# Supplementary Note: Stepwise Edits to a Nanobody Modelled Against the MgsA C-Terminal Domain

The target was the C-terminal domain of an MgsA AAA+ ATPase from *Biomphalaria glabrata*, and the binder was a nanobody. The structures and the effects on binding described here were all computed by a structure prediction model; they are plausible guesses, not measurements.

Target sequence: MRGSDASAALYWMTRMLEGGENPLFIARRLVIFASEDIGLADPAALNLAVATHQACQFIGMPECNLNLAHCVIYLARAPKSTEVLQALQAARKCVQSHQGALPPVPLHLRNAPNKFLKNLGNDLL

Starting nanobody sequence: QVQLQESGGGLVQAGGSLRLSCAASGRSISNYDMAWFRQTPGKEREFVAAISPSGGATLYADSVKGRLTISRGNAKNTVSLQMNVLKPDDTAVYYCAALILLLGARRGYWGQGTQVTVSS

Predicted complex (target, then binder):
Amino acid sequence: MRGSDASAALYWMTRMLEGGENPLFIARRLVIFASEDIGLADPAALNLAVATHQACQFIGMPECNLNLAHCVIYLARAPKSTEVLQALQAARKCVQSHQGALPPVPLHLRNAPNKFLKNLGNDLL
Amino acid sequence: QVQLQESGGGLVQAGGSLRLSCAASGRSISNYDMAWFRQTPGKEREFVAAISPSGGATLYADSVKGRLTISRGNAKNTVSLQMNVLKPDDTAVYYCAALILLLGARRGYWGQGTQVTVSS
């Protein structure tokens, strides 16, 4: 997402706020976006999104729309990666494939296939 | 996870009407922007319409403005696209999406699509 994407997102945000959307609700969704779509590609994104939510709580409308716009522009321009989302989804599939009691974690690591460990980014933990 | 399934596509004559529906499961869509996109073979996916979580804001591509209407039923966990005065150029696979502020349109939750074919 680049300059035109930022402009589109700001326009939509403005339309949502005029339509009665709760600014804290918008900020909550930006926090999720910062991890799902940006993730490790820009580690600062999550911090900014959380700070934005706190700023909206302190200030309220109309002034917090500037805090929201600041966050939207940053997130729109940030490099993107779904690596964290994909790793979480892979881990959930692994757990769900074990009907009943889950085996101890060391068993998973001892016998896990290379693709599974690579998908989890085992050095990320 | 949100799973999305489109329905209501089919063959229709130019000038006709069609109503697409998108049923969501797994999680409520009440917290998402809902959008429709369409794609013809060999082209990039094109934005059609979006609706805010509360339904208080809508947005339409210029090519469909005045002819298509997006709506949502959060209690039924559905979103709909009423399509009127259809043209052959509206022929495409239509995808339902659940997004955040339309950011990262390629990374939301997407349905598998429903074919709409408009004959002259």
């Amino acid at each position: 997402m680049r300059g035109s994407d930022a402009s589109a997102a700001l326009y939509w945000m403005t339309r949502m706020l005029e339509g009665g959307e709760n600014p804290l609700f918008i900020a909550r969704r930006l926090v999720i976006f910062a991890s799902e779509d940006i993730g490790l590609a820009d580690p600062a994104a999550l911090n900014l999104a959380v700070a934005t939510h706190q700023a909206c709580q302190f200030i309220g409308m109309p002034e917090c729309n500037l805090n929201l716009a600041h966050c939207v522009i940053y997130l729109a321009r940030a490099p993107k990666s779904t690596e964290v989302l994909q790793a979480l989804q892979a881990a959930r599939k692994c757990v769900q494939s074990h009907q009943g009691a889950l085996p101890p974690v060391p068993l998973h690591l001892r016998n896990a296939p290379n693709k599974f460990l690579k998908n989890l980014g085992n050095d990320l933990l | 996870q949100v799973q999305l399934q489109e329905s209501g596509g089919g063959l229709v004559q130019a000038g006709g009407s069609l109503r697409l529906s998108c049923a969501a499961s797994g999680r409520s869509i009440s917290n998402y922007d809902m959008a429709w996109f369409r794609q013809t073979p060999g082209k990039e996916r094109e934005f059609v319409a979006a609706i805010s979580p509360s339904g208080g804001a809508t947005l339409y591509a210029d090519s469909v403005k005045g002819r298509l209407t997006i709506s949502r039923g959060n209690a039924k966990n559905t979103v709909s696209l009423q399509m009127n005065v259809l043209k052959p150029d509206d022929t495409a696979v239509y995808y339902c999406a659940a997004l955040i502020l339309l950011l990262g349109a390629r990374r939301g939750y997407w349905g598998q699509g429903t074919q709409v074919t408009v004959s002259s």

Residues are numbered sequentially along each chain. In the starting model, the nanobody lay across a largely helical face of the target. Its CDR3 leucines, Leu101 and Leu103, covered a nonpolar patch that included target Ala9, Met13, Leu30 and Phe33. CDR2 sat over target Trp12, with Ser52 and Ser54 hydrogen-bonded to target Glu21. In CDR1, Asp33 hydrogen-bonded to Trp12, while Asn31 and Tyr32 lay against target Arg29. At the edge, CDR3 Arg107 formed a salt bridge with target Asp37.

## 1. p.Arg107Asp

This edit reversed the charge of CDR3 Arg107, which had paired with target Asp37 and also lain against Lys80. By the score, the variant was about level with the starting design, which was retained. Asp107 made no steady contact with the target, as might be expected of an acid near Asp37. A new salt bridge between binder Arg27 and target Glu36 may have offset the loss.

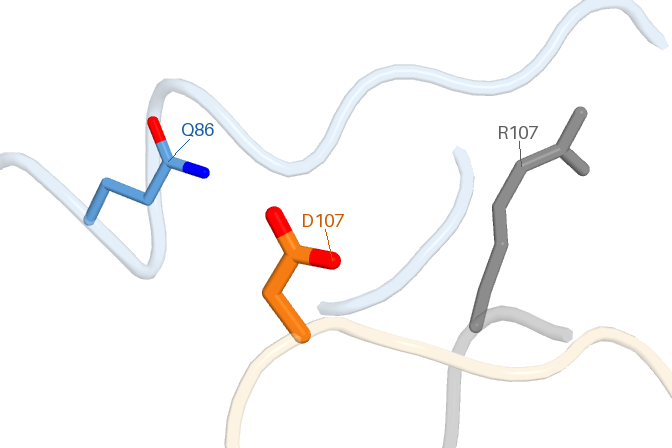
Close-up of p.Arg107Asp near target Gln86, with the old side chain in gray, the new one in orange and the target in blue. The close-ups each come from a single predicted structure, whose polar contacts are dashed; the description keeps to bonds found in a majority of the models.

## 2. p.Gly56Pro/Leu102Ile/Arg107Tyr

Three edits were combined. CDR2 Gly56 had only grazed target Gly19, CDR3 Leu102 had rested on Trp12, and Arg107 had paired with Asp37. The variant was inferior by the score and was not carried forward. The model settled on no dependable pose, so new contacts could not be read. Tyrosine cannot replace arginine's positive charge beside Asp37, but the share of each edit is unknown.

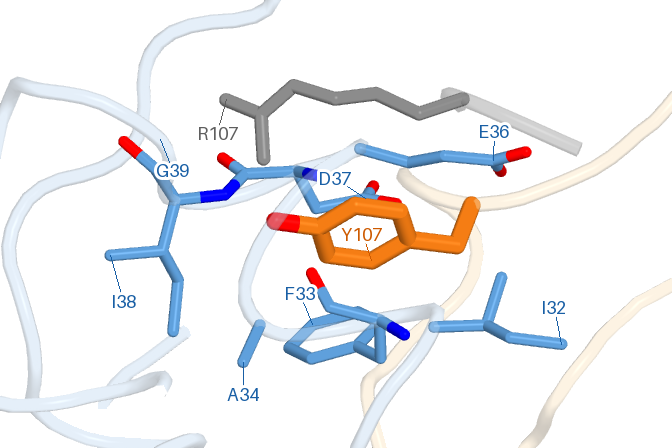
Close-up of p.Arg107Tyr, with target Ile32, Phe33, Glu36 and Asp37 among the residues drawn.

## 3. p.Asn31Ser/Ile51Pro/Ser52Tyr

CDR1 Asn31 had touched target Phe25 and Arg29, and its backbone had hydrogen-bonded to Arg29. CDR2 Ile51 had made slight contact with Trp12, whereas Ser52 had lain against Trp12, Met16 and Glu21 and hydrogen-bonded to Glu21. Together the edits were predicted to diminish binding greatly, and the starting design stood. No trustworthy pose emerged. The bulk of Tyr52 may have been hard to fit where a small serine had been, though the edits were not separated.

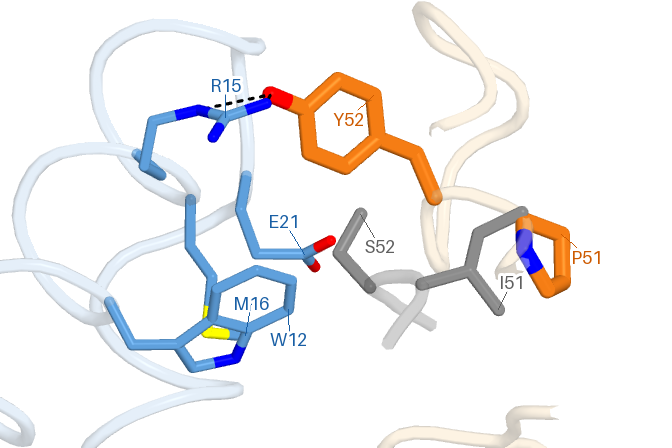
Close-up of p.Ile51Pro and p.Ser52Tyr, with target Trp12, Arg15, Met16 and Glu21.

## 4. p.Asp33Asn/Ser52Ile

Asp33, in CDR1, had both hydrogen-bonded to target Trp12 and lain against it. Ser52 had its contacts with Trp12, Met16 and Glu21. This variant was far inferior by the score and was set aside. Its placement on the target was too uncertain to show what the new residues did. One plausible factor is that isoleucine cannot make the side-chain hydrogen bond that serine had offered Glu21.

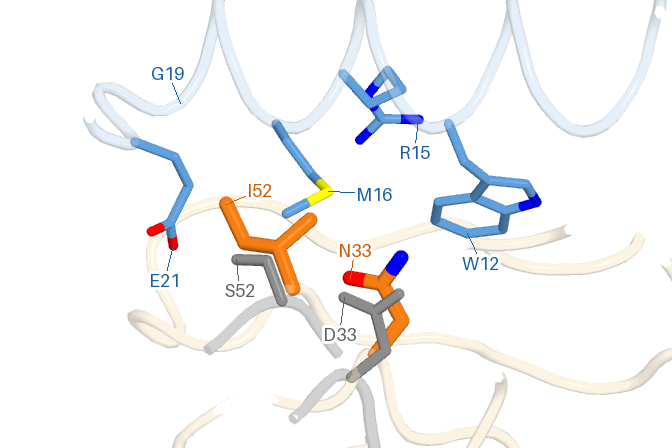
Close-up of p.Asp33Asn and p.Ser52Ile, with target Trp12, Arg15, Met16, Gly19 and Glu21.

## 5. p.Ser52Val/Pro53Glu/Gly104Ala

Here Ser52 was changed along with its neighbor Pro53, which had touched target Met16, Glu21 and Phe25, and with CDR3 Gly104, which had brushed Phe33 and Asp37. A large drop in binding was predicted, so none of the edits was kept. The model again offered no reliable arrangement. Placing an acid at position 53, near target Glu21, may have added repulsion, but its effect cannot be isolated.

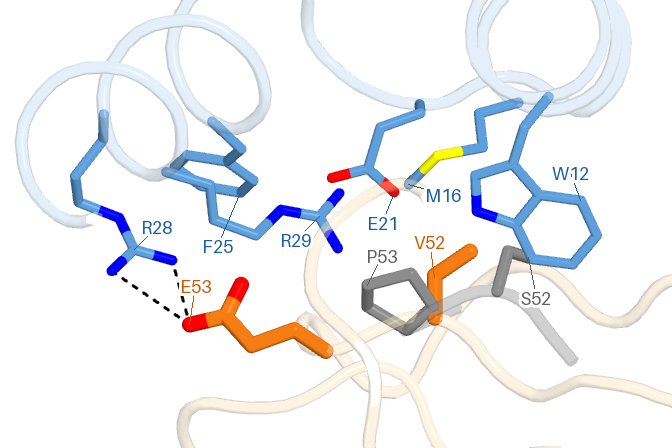
Close-up of p.Ser52Val and p.Pro53Glu, with target Trp12, Met16, Glu21, Phe25, Arg28 and Arg29.

## 6. p.Ser52Arg/Gly55Thr

Two CDR2 residues were edited: Ser52, with its hydrogen bond to target Glu21, and Gly55, which had made only marginal contact with the same glutamate. By the score the pair was far inferior, and the best design so far did not change. The binding pose was not resolved with confidence. Arginine has the right charge for Glu21, so charge alone does not explain the result; its size may have been a problem.

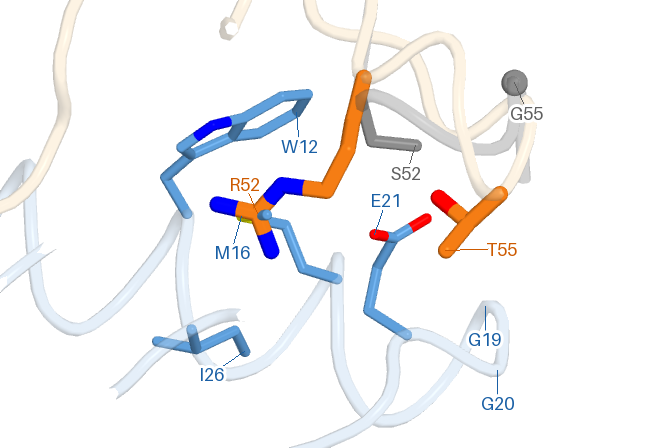
Close-up of p.Ser52Arg and p.Gly55Thr, with target Trp12, Met16, Gly19, Gly20, Glu21 and Ile26.

## 7. p.Tyr32Leu/Ser52Thr/Leu101Gly

CDR1 Tyr32 had lain against target Arg29, Ser52 had bridged Trp12, Met16 and Glu21, and CDR3 Leu101 had covered Met13, Met16, Ile26 and Leu30. The combination was predicted to diminish binding strongly and was dropped. With no credible pose, the new contacts are unknown. Glycine has no side chain to cover the nonpolar patch, a likely contributor, although the other two edits may also have mattered.

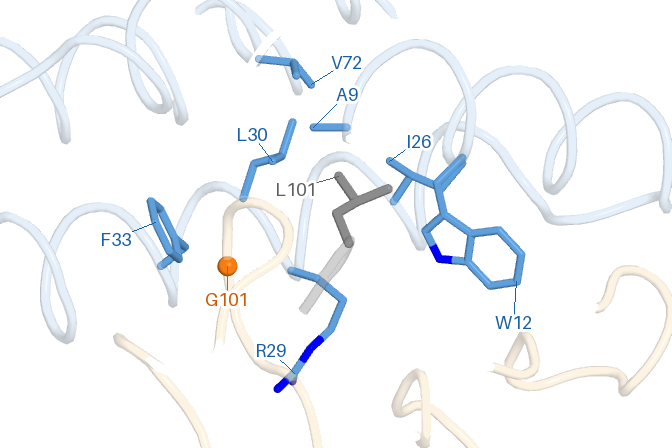
Close-up of p.Leu101Gly, with target Ala9, Trp12, Ile26, Arg29, Leu30, Phe33 and Val72.

## 8. p.Tyr109Arg

This single edit was near the end of CDR3, where Tyr109 had made only slight contact with target Glu36. It was predicted to boost binding, and Arg109 was carried forward in the new best design. The arginine formed salt bridges with target Glu36 and Asp37, and binder Arg27 also paired with Glu36. Opposite charges probably account for the gain.

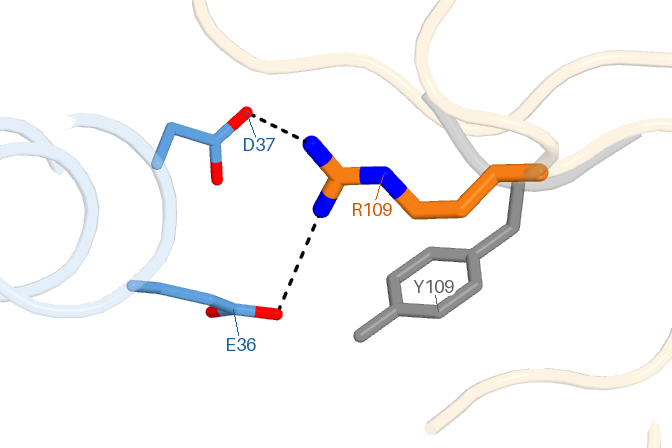
Close-up of p.Tyr109Arg beside target Glu36 and Asp37.

## 9. p.Asn31Asp/Ser52Asp/Leu101Phe

In the Arg109 design, Asn31 contacted target Arg29, Ser52 lay on Trp12 and Met16, and Leu101 covered Met13, Met16, Leu30 and Val72. The triple variant scored about the same, so the best design so far was unchanged. The pose shifted. Asp31 formed a salt bridge with target Arg28, and Phe101 reached Ile26 and Arg29 but lost Met13 and Val72. Asp52 sat close to Glu21, and this like-charge pairing may have canceled gains elsewhere.

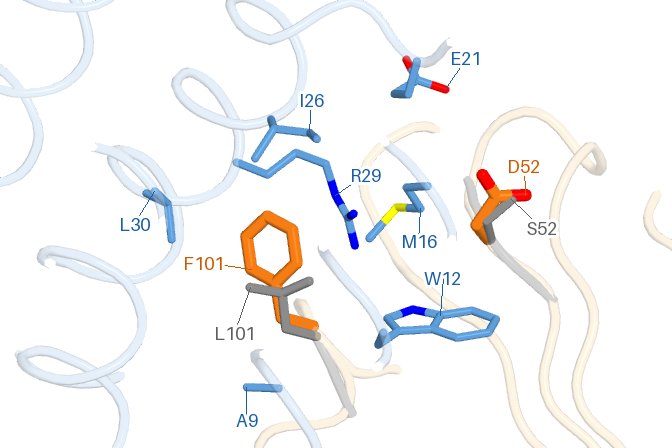
Close-up of p.Ser52Asp and p.Leu101Phe, with target Trp12, Met16, Glu21, Ile26, Arg29 and Leu30 among the residues drawn.

## 10. p.Thr58Asp

Thr58, in CDR2, had met target Arg15 through a backbone hydrogen bond. Changing it to aspartate left the score essentially level, and threonine was retained. The backbone bond persisted, which may be why the new side chain mattered little. Arg27 lost its salt bridge with Glu36, and Asn31 its backbone bond to Arg29, yet no clear penalty followed.

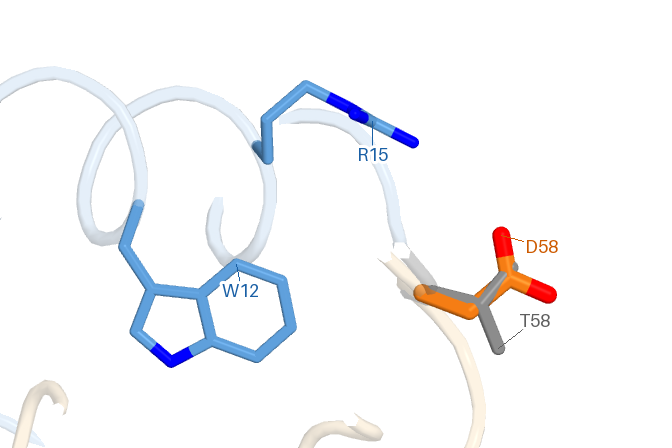
Close-up of p.Thr58Asp beside target Trp12 and Arg15.

## 11. p.Tyr32Leu/Ala57Tyr

Tyr32 had lain against target Arg29, and CDR2 Ala57 had touched Trp12 and Arg15. This variant was far inferior by the score, and neither edit was kept. The model could not place it convincingly. Tyrosine is much larger than alanine and may have crowded the Trp12 region, but the loss of Tyr32 could equally have contributed.

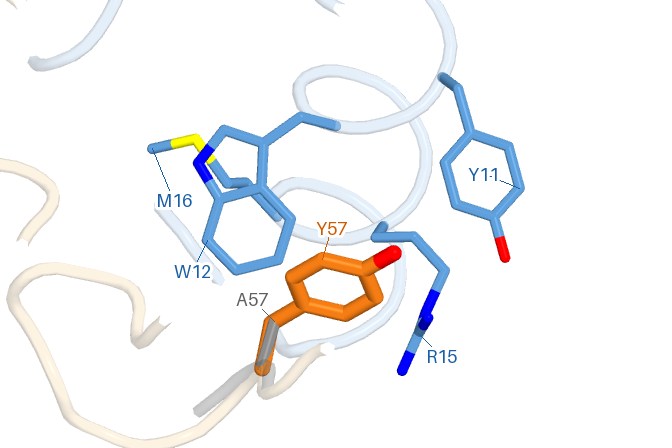
Close-up of p.Ala57Tyr, with target Tyr11, Trp12, Arg15 and Met16.

## 12. p.Asn31Asp/Ala57Gln/Leu101Phe

The edits to Asp31 and Phe101 were tried again, this time with glutamine replacing Ala57, which had touched target Trp12 and Arg15. Binding was predicted to improve, and all three edits were carried forward. Asp31 paired with Arg28, and Gln57 hydrogen-bonded to Arg15 while also reaching Met16. Phe101 spread over Ala9, Met13, Met16, Ile26, Arg29 and Leu30. Added polar and nonpolar contacts probably both helped, in unknown proportions.

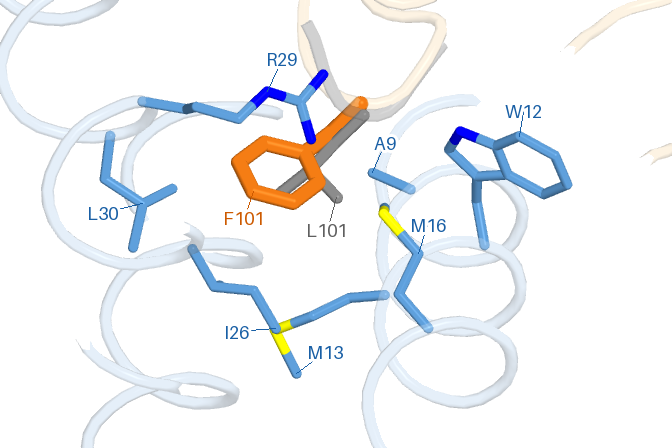
Close-up of p.Leu101Phe, with target Ala9, Trp12, Met13, Met16, Ile26, Arg29 and Leu30.

## 13. p.Asp33Asn/Pro53Leu

In the design now carried forward, Asp33 formed a salt bridge with target Arg29 as well as its contacts with Trp12, and Pro53 lay against Arg29. The double variant was predicted to bind far less well and was rejected. Asn33 touched Trp12 and Met16, while Leu53 moved onto Met16. Neutral asparagine could not keep the salt bridge with Arg29, a probable cost; Tyr32 also lost a hydrogen bond to Glu36.

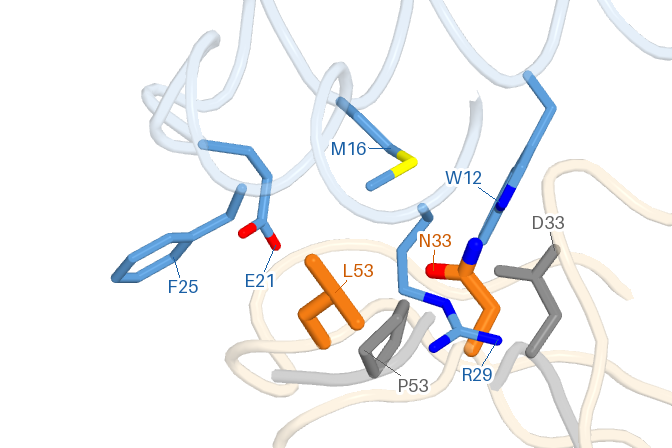
Close-up of p.Asp33Asn and p.Pro53Leu, with target Trp12, Met16, Glu21, Phe25 and Arg29.

## 14. p.Ile100Trp/Arg106Gly

CDR3 Ile100 had lain on target Arg29, Ile32 and Phe33, while Arg106 had only skimmed Met1. By the score this variant was far superior, and both edits entered the new best design. Trp100 kept its predecessor's contacts and added Glu36; Gly106 merely grazed Thr82. The larger aromatic surface of tryptophan is the likelier source of the gain, though the two edits were never separated.

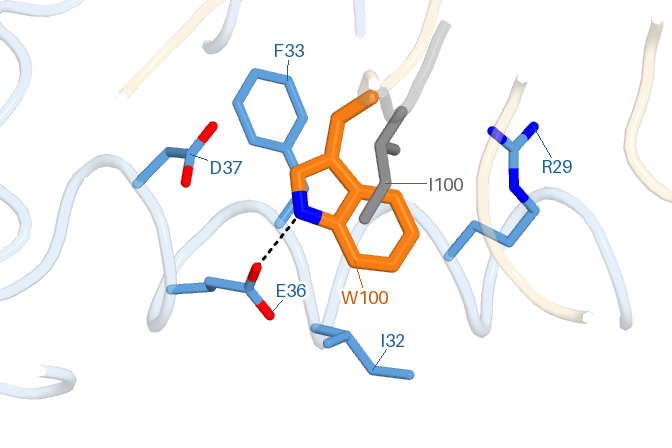
Close-up of p.Ile100Trp, with target Arg29, Ile32, Phe33, Glu36 and Asp37.

## 15. p.Trp100Leu/Phe101Leu

Both CDR3 aromatics were changed to leucine. Trp100 had covered target Arg29, Ile32, Phe33 and Glu36, and Phe101 a broad patch from Ala9 to Val72. A severe loss of predicted binding followed, so the aromatics stayed. Leu100 no longer reached Glu36, and Leu101 touched only Met13, Ile26 and Leu30. The smaller side chains probably covered too little of the surface.

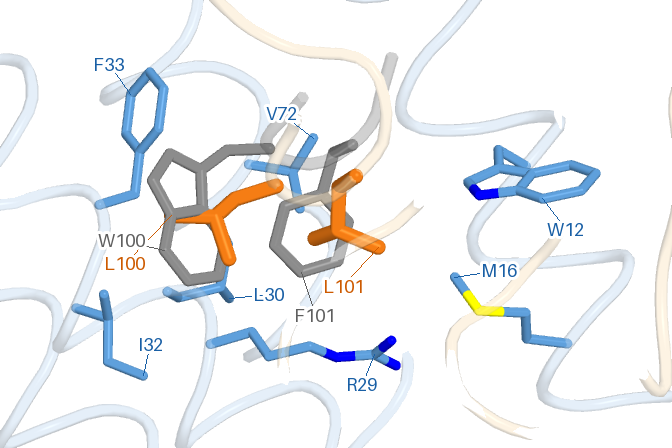
Close-up of p.Trp100Leu and p.Phe101Leu, with target Trp12, Met16, Arg29, Leu30, Ile32, Phe33 and Val72.

## 16. p.Leu59Glu

CDR2 Leu59 had rested on target Trp12, and this edit tested an acid in its place. The variant was inferior by the score, and leucine was retained. Glu59 still touched Trp12 and gained a salt bridge with Arg15, but Tyr32 lost its contact with Glu36. The contacts do not fully explain the result; placing a charge against a largely nonpolar surface may have cost more than the new pairing returned.

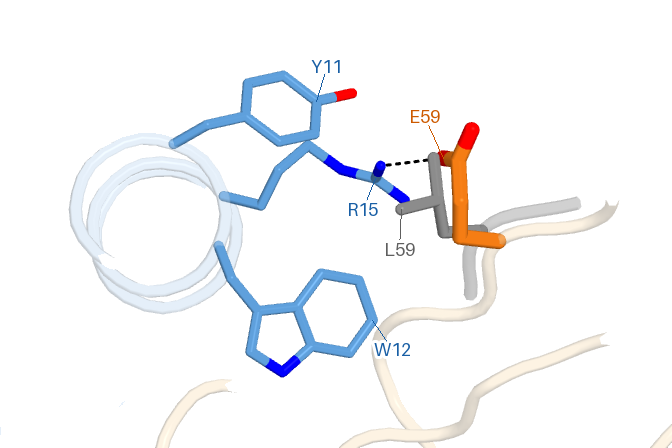
Close-up of p.Leu59Glu, with target Tyr11, Trp12 and Arg15.

## Final design and lessons

The best design overall was the one reached with p.Ile100Trp/Arg106Gly, which also carried Asp31, Gln57, Phe101 and Arg109. It was predicted to be far superior to the starting design.

Final nanobody sequence: QVQLQESGGGLVQAGGSLRLSCAASGRSISDYDMAWFRQTPGKEREFVAAISPSGGQTLYADSVKGRLTISRGNAKNTVSLQMNVLKPDDTAVYYCAALWFLLGAGRGRWGQGTQVTVSS

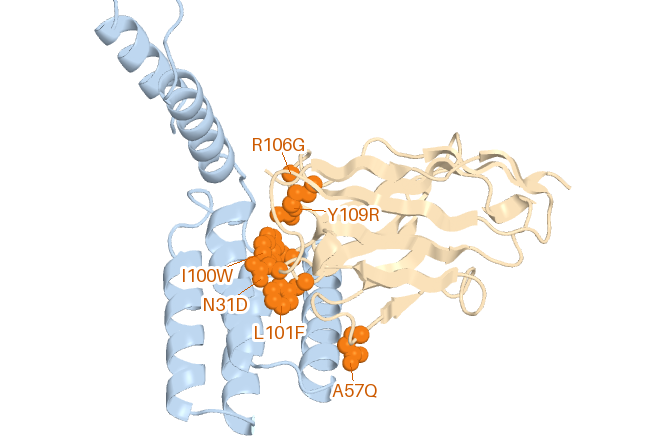
The whole final complex, with the target in pale blue, the binder in pale orange and the side chains that differ from the start shown as orange spheres.

The predictions favor a binder with a broad nonpolar center and well-placed charges around it. At CDR3 positions 100 and 101, large aromatics suit the patch formed by target Met13, Ile26, Leu30, Ile32 and Phe33; leucine at both positions was much poorer. Arginine at 109 suits acidic Glu36 and Asp37, the clearest charge lesson because that edit was tested alone. Arg107 seemed dispensable when it alone was changed to aspartate in the starting design.

In CDR1, aspartate at 31 suits Arg28, although its benefit was never isolated. Asp33 is best kept for Trp12 and Arg29, and Tyr32 also appears worth keeping; replacements at both appeared only in poor combinations. In CDR2, Leu59 should stay nonpolar over Trp12, and Gln57 can serve Arg15, whereas position 58 tolerated a change. Ser52 is best left alone: no variant that replaced it improved on its parent, though other edits always accompanied the change. Acids near Glu21 are a reasonable thing to avoid, with the same caution.